The target was a helix-turn-helix protein from Bacillales.

Target sequence: MFGLGKPRSKFGKWLDKKGIKQQWVAEKSKVSRGTISQLAIDDSRSPTYKNAVKLIKVLREIDPSIRADQFWDI

Starting nanobody, numbered sequentially along the chain: EVQLVESGGGLVQPGGSLRLSCAASGFTISSGIVAWFRQAPGKEREGVSGILQGLDVTYYADSVKGRFTISSDNAKNTVYLQMNSLRPEDTAVYYCARATPDARRITLSEAYDYWGKGTLVTVSS

Folding the sequences together gives this model.
Amino acid sequence: MFGLGKPRSKFGKWLDKKGIKQQWVAEKSKVSRGTISQLAIDDSRSPTYKNAVKLIKVLREIDPSIRADQFWDI
Amino acid sequence: EVQLVESGGGLVQPGGSLRLSCAASGFTISSGIVAWFRQAPGKEREGVSGILQGLDVTYYADSVKGRFTISSDNAKNTVYLQMNSLRPEDTAVYYCARATPDARRITLSEAYDYWGKGTLVTVSS
């Protein structure tokens, strides 16, 4: 049994709540759109450390208190 | 070439303290992932603590939380492990290691591509 839409990870829910488009994150962070899509749908998927740094820097432009461990088990 | 040199090991009584140092060369510790592992005789190497400066995160194994503190001095390109309230079960060779940039789980030794030779810590009365 699924939820009513595409599953969302903690990272995906945070983006949705803030109204942030995945394409914008890809452009700003230089992390591929495919990687961001995978991270947005599955909590069991963690970014590489290299990608985590890039993503967190971009998210902190919106909320400076964001930490990687809010989204991922690193 | 990447190198990691541990120092500060020795013999200490239970309840005592030691500070380990990991002097790094060939990379900048502020842009990398540095961790301490340990291996006791007859046991598998296990993660102890790590510092992920790019994410402003430090982590500790449950067995050492509250007793060990990881820190860094970026000017000296050196990572430290302050070990307090030492117990006999902390006896091990302690290794400093650097993870690959492609690592996803930094608590696992497979994520680390450069290792020091280790420094022995013996906790015994």

All structures and binding effects described here were predicted by computation, not measured.

The first candidate, G32S in CDR1, left predicted affinity about the same. The glycine had only grazed target Y49, and serine made no lasting contact, so little was at stake. The starting design was kept.

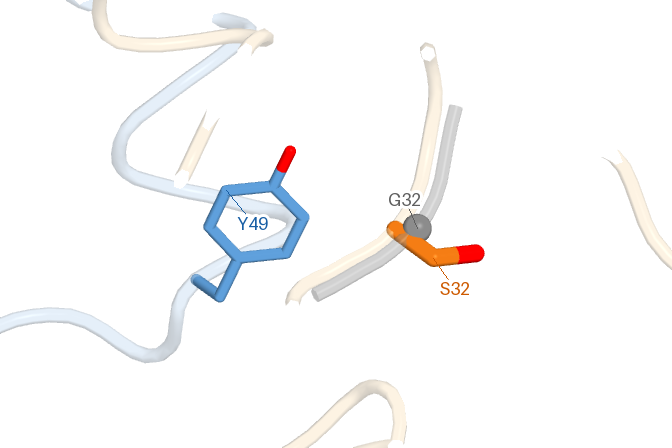
G32S beside target Y49, with the old side chain in gray, the new in orange and the target in blue. These views use one predicted model apiece and draw its polar contacts as dashes; the text follows the consensus of the predictions, so the two can differ.

G54A+L55Q+D56L+I106V brought a large predicted loss. Binder G54 had made a backbone hydrogen bond to target Y49, L55 had rested on target Y49, A52, V53, I56 and A68, D56 had formed a salt bridge with target R60, and I106 had met target I74. The candidate could not be placed reliably. Putting an amide on a hydrophobic patch and removing a paired charge were plausible causes, though neither was isolated here.

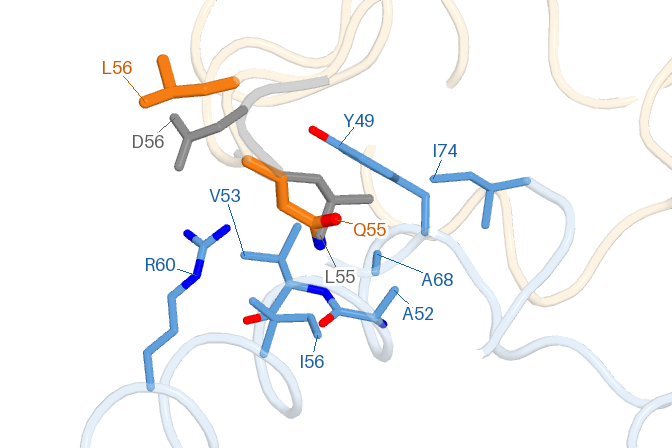
L55Q and D56L laid onto the earlier pose, with target residues including V53, I56 and R60.

With I33E in CDR1, predicted affinity fell sharply. Isoleucine had packed against target Y49, and with glutamate no dependable binding mode emerged. A carboxylate was probably costly to shield from water beside that aromatic ring.

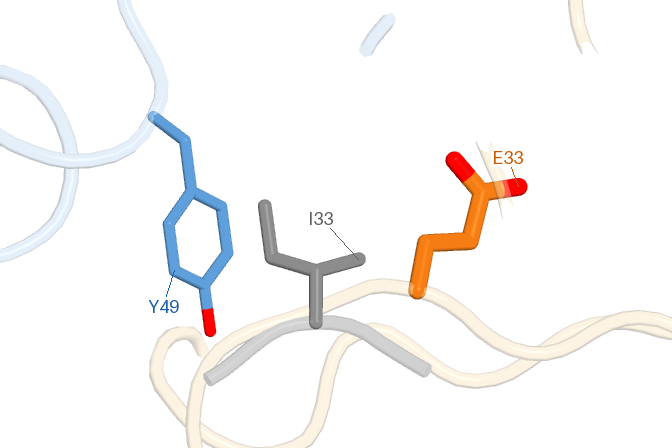
I33E next to target Y49.

P101E in CDR3 was computed to be roughly neutral and was not kept. Like proline, glutamate lay against target K50 and shared a backbone hydrogen bond with it. Binder D102 lost its salt bridge to that lysine, so the added acid brought no extra charge pairing.

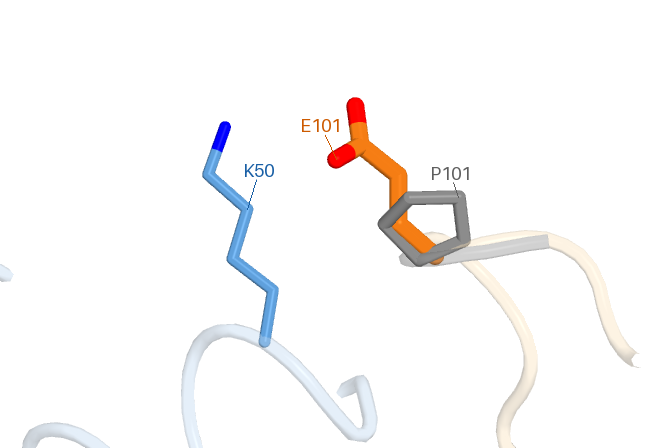
P101E with target K50.

L52K in CDR2 was computed to be strongly unfavorable. Leucine had leaned on target Y49, whereas the lysine candidate had no trustworthy position on the target. As at binder position 33, the packing around this tyrosine seemed to tolerate charge poorly.

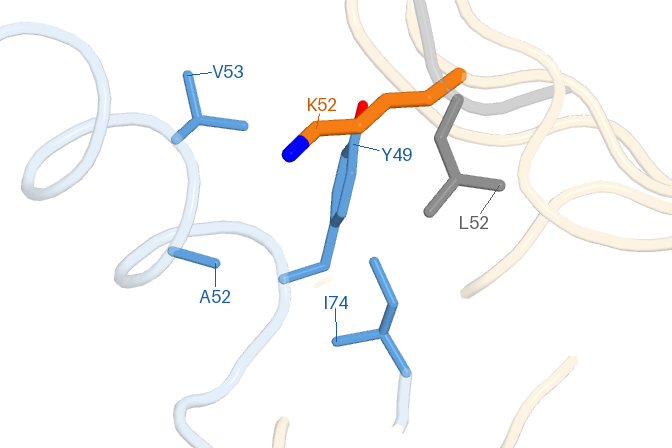
L52K laid onto the earlier pose, with target Y49, A52, V53 and I74.

I33V gave a predicted gain and became the best design so far. Valine kept the packing against target Y49, while the salt bridge between binder D102 and target K50 disappeared. A smaller hydrophobic side chain may have fitted more easily, but the contacts did not explain the gain.

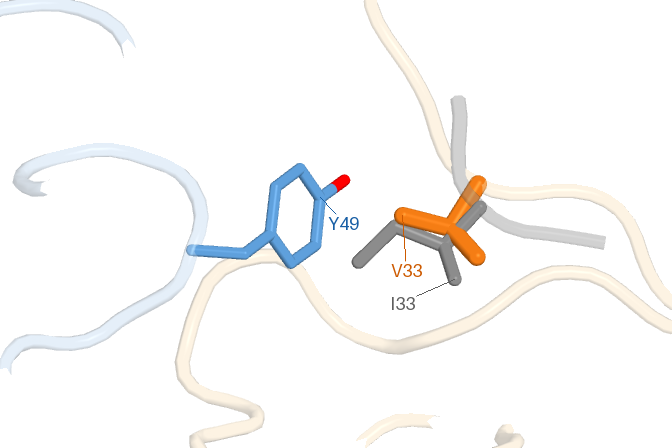
I33V next to target Y49.

On the I33V background, T100I in CDR3 lowered predicted affinity. Threonine had merely brushed target Y49, and isoleucine had no persistent contact. So small a difference hardly accounted for the loss; an effect on the loop's shape was possible.

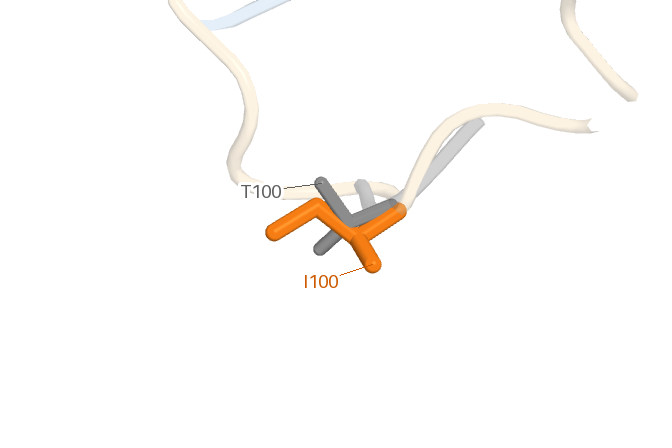
T100I, with no target residue near enough to draw.

L52A+A99G+D102E+R105P produced a predicted loss. Alanine at binder position 52 scarcely reached target Y49, and proline at 105 gave up the salt bridge to target D73. Positions 99 and 102 changed only marginal contacts, and a backbone hydrogen bond with target Y49 passed from binder A103 to P101. The lost packing and charge pair were likely contributors, but their effects could not be separated.

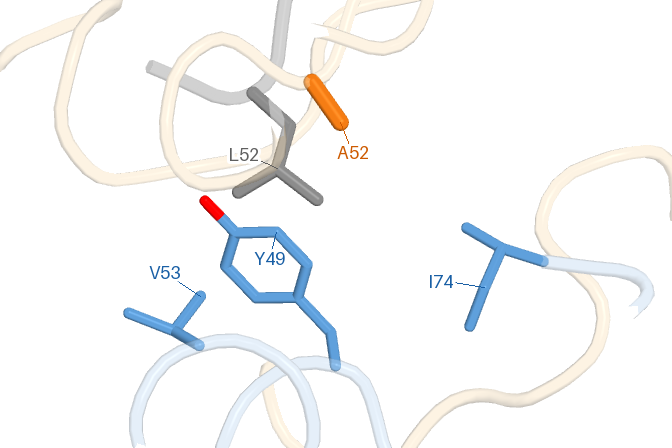
L52A with target Y49, V53 and I74.

Predicted affinity held about level with T100S, which was not carried forward. Serine touched target Y49 as lightly as threonine had. Taken with T100I, this suggested that a small polar residue suited the position better than a larger hydrophobic one.

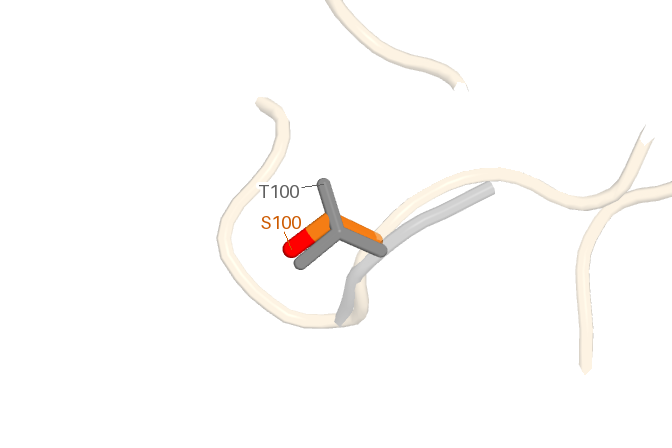
T100S, with no target residue within drawing range.

L55Q on its own caused a large predicted loss. Leucine had covered A52, V53, I56 and A68 on the target's helices, and with glutamine no reliable complex was modelled. Those nonpolar side chains offer an amide no hydrogen-bond partner, which probably explained why this mutation alone was enough.

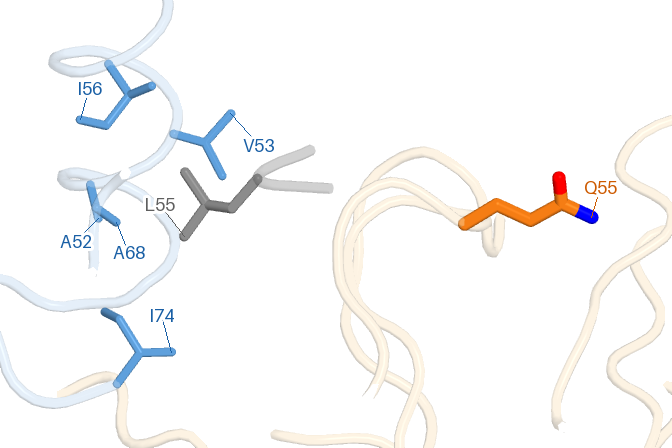
L55Q laid onto the earlier pose, with target A52, V53, I56, A68 and I74.

R104P in CDR3 sent predicted affinity steeply down. Despite sitting near the like charge of target R45, arginine had hydrogen-bonded to the backbone of target S46 and lain along P47 and T48. The candidate's placement was uncertain. Proline lacks arginine's reach and hydrogen-bond donors, and it may also have distorted the loop.

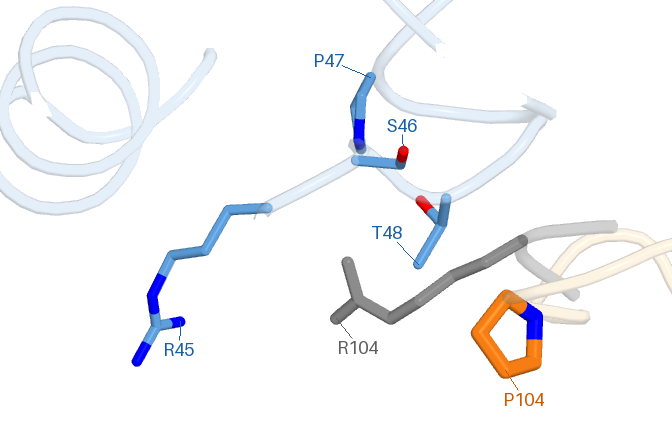
R104P beside target R45, S46, P47 and T48.

S31I+L52Y+A99Q+I106Y was computed to be highly unfavorable. Binder L52 had packed against target Y49, S31 and A99 had skimmed it, and I106 had rested on target I74. No convincing arrangement remained. Enlarging all these side chains together may have crowded the interface, but no single mutation could be blamed.

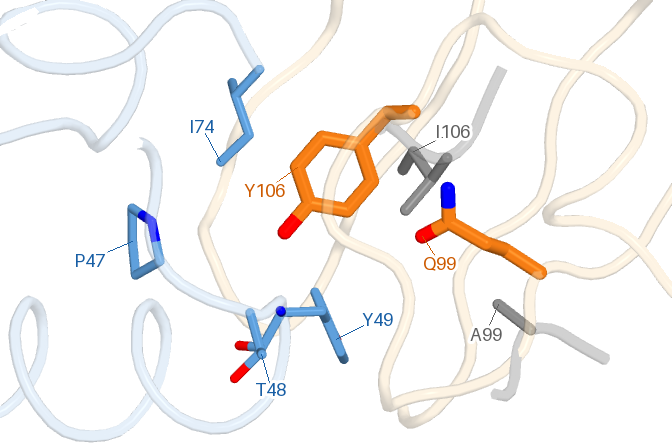
I106Y and A99Q with target P47, T48, Y49 and I74.

For L52I+L55K+D56N+P101G, the predicted loss was large. The mutations altered binder residues that had met target Y49, the hydrophobic patch and R60, along with a proline lightly touching target T48, Y49 and K50. The new contacts could not be established. Given the L55Q result, lysine on the hydrophobic patch was a reasonable, though unproven, suspect.

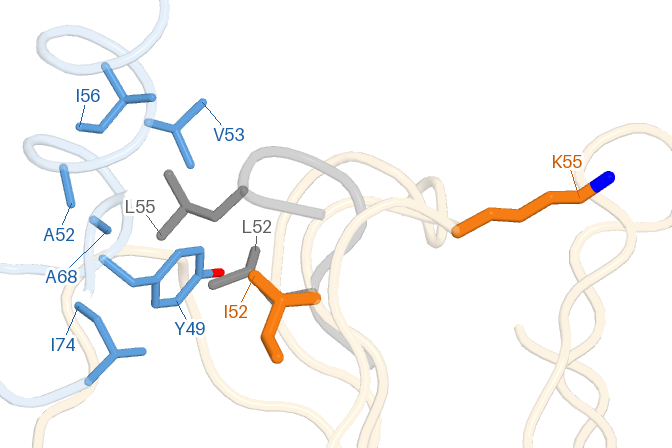
L55K and L52I laid onto the earlier pose, with target residues including Y49, V53, I56 and A68.

Predicted affinity rose with V57L in CDR2, which joined I33V in the best design so far. Valine had made no regular contact, whereas leucine packed against target D69. Its extra length apparently bridged a gap and extended the surface covered by the loop.

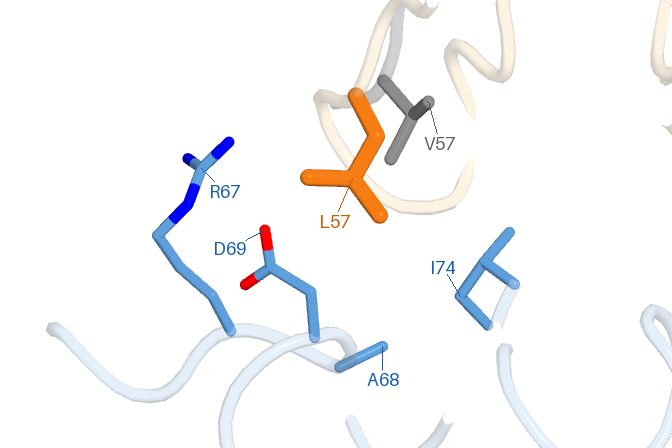
V57L with target R67, A68, D69 and I74.

S31T in CDR1 made no appreciable difference to predicted affinity and was left behind. Both residues only grazed target Y49, so the added methyl group seemed to find nothing to pack against.

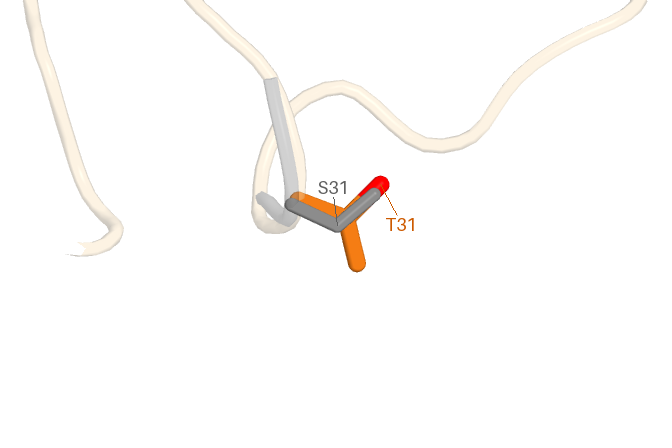
S31T, with no target residue close enough to show.

G32K led to a steep fall in predicted affinity. Glycine had sat at the fringe of target Y49, and the lysine candidate could not be positioned with confidence. Since serine had been tolerated, length or charge was a likelier cause than the loss of glycine itself.

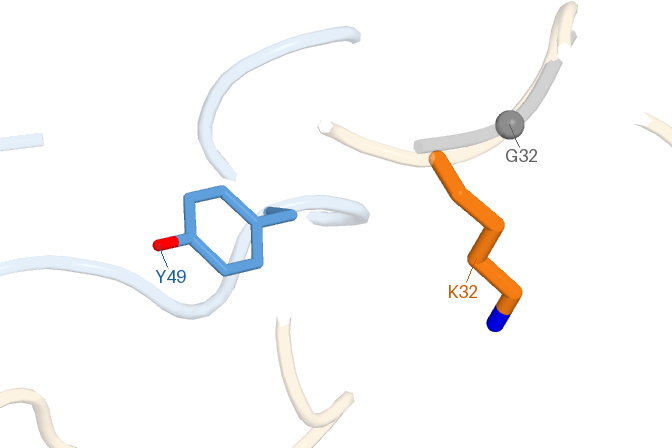
G32K beside target Y49.

D56A was computed to be unfavorable. Aspartate had formed a salt bridge with target R60 and a backbone hydrogen bond to target R67, while alanine held no stable contact. The acid appeared to help secure CDR2 beside the hydrophobic patch, although removing it cost less than L55Q had.

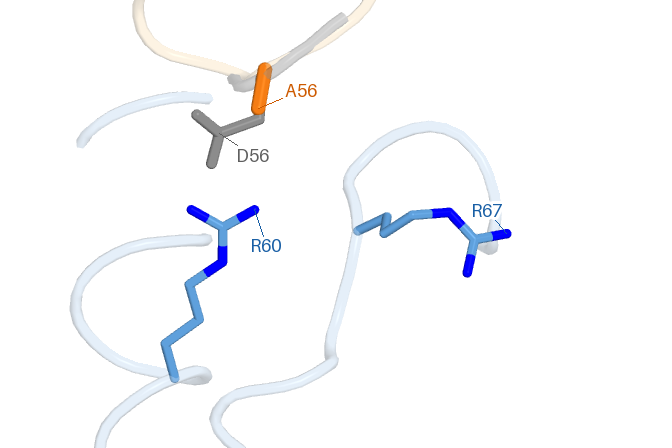
D56A with target R60 and R67.

G32A+L52I+G54L+I106Y brought a large predicted gain and became the best design so far. Binder L54 packed against target V53 in place of glycine's backbone hydrogen bond to Y49, and Y106 reached target Y49 while retaining I74. Binder I52 still lay against that tyrosine, and A32 still only brushed it. Elsewhere, binder S31 and P101 gained backbone hydrogen bonds to target Y49, and R105 added packing against target D73.

Broader nonpolar and aromatic contact plausibly drove the gain, but no mutation was tested alone. L52I and I106Y had each appeared in a strongly unfavorable candidate, so a poor combination did not rule out its members.

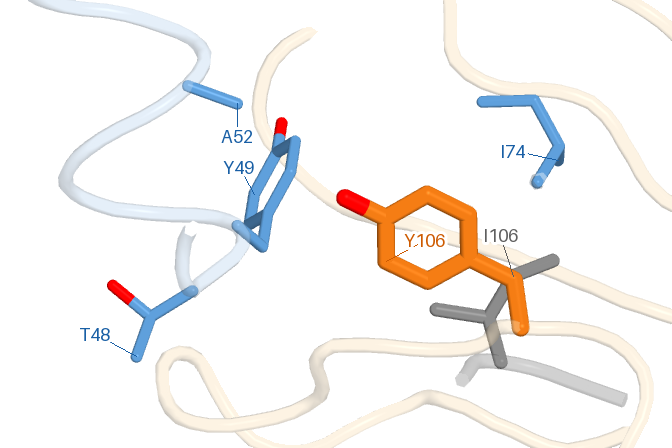
I106Y with target T48, Y49, A52 and I74.

The best design overall carried G32A+I33V+L52I+G54L+V57L+I106Y. Its predicted affinity was far above that of the start, and its interface was modelled with confidence.

Final sequence: EVQLVESGGGLVQPGGSLRLSCAASGFTISSAVVAWFRQAPGKEREGVSGIIQLLDLTYYADSVKGRFTISSDNAKNTVYLQMNSLRPEDTAVYYCARATPDARRYTLSEAYDYWGKGTLVTVSS

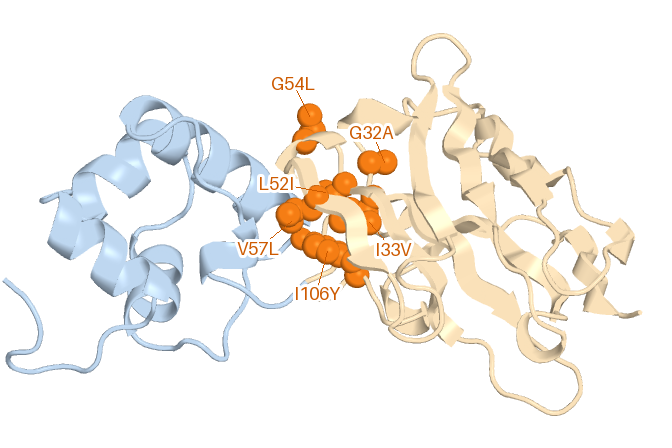
The whole final complex, with the target pale blue, the binder pale orange and side chains that differ from the start as orange spheres.

The predictions favored a binder that surrounded target Y49 with uncharged packing from V33, I52 and Y106, backed by main-chain hydrogen bonds from S31, P101 and A103. In CDR2, they favored leucine at 55 on the target's patch of A52, V53, I56 and A68, leucine at 57 reaching target D69 and I74, and aspartate at 56 opposite target R60. Binder L54 added contact with target V53, although it, A32, I52 and Y106 were supported only as a group. In CDR3, the best design kept R104 against the backbone of target S46 and R105 paired with target D73.

The predictions argued against glutamate at binder position 33, lysine at 32 or 52, a polar side chain at 55, removal of the acid at 56 and proline at 104. At the margins, they favored keeping binder position 32 small, and position 100 small and polar.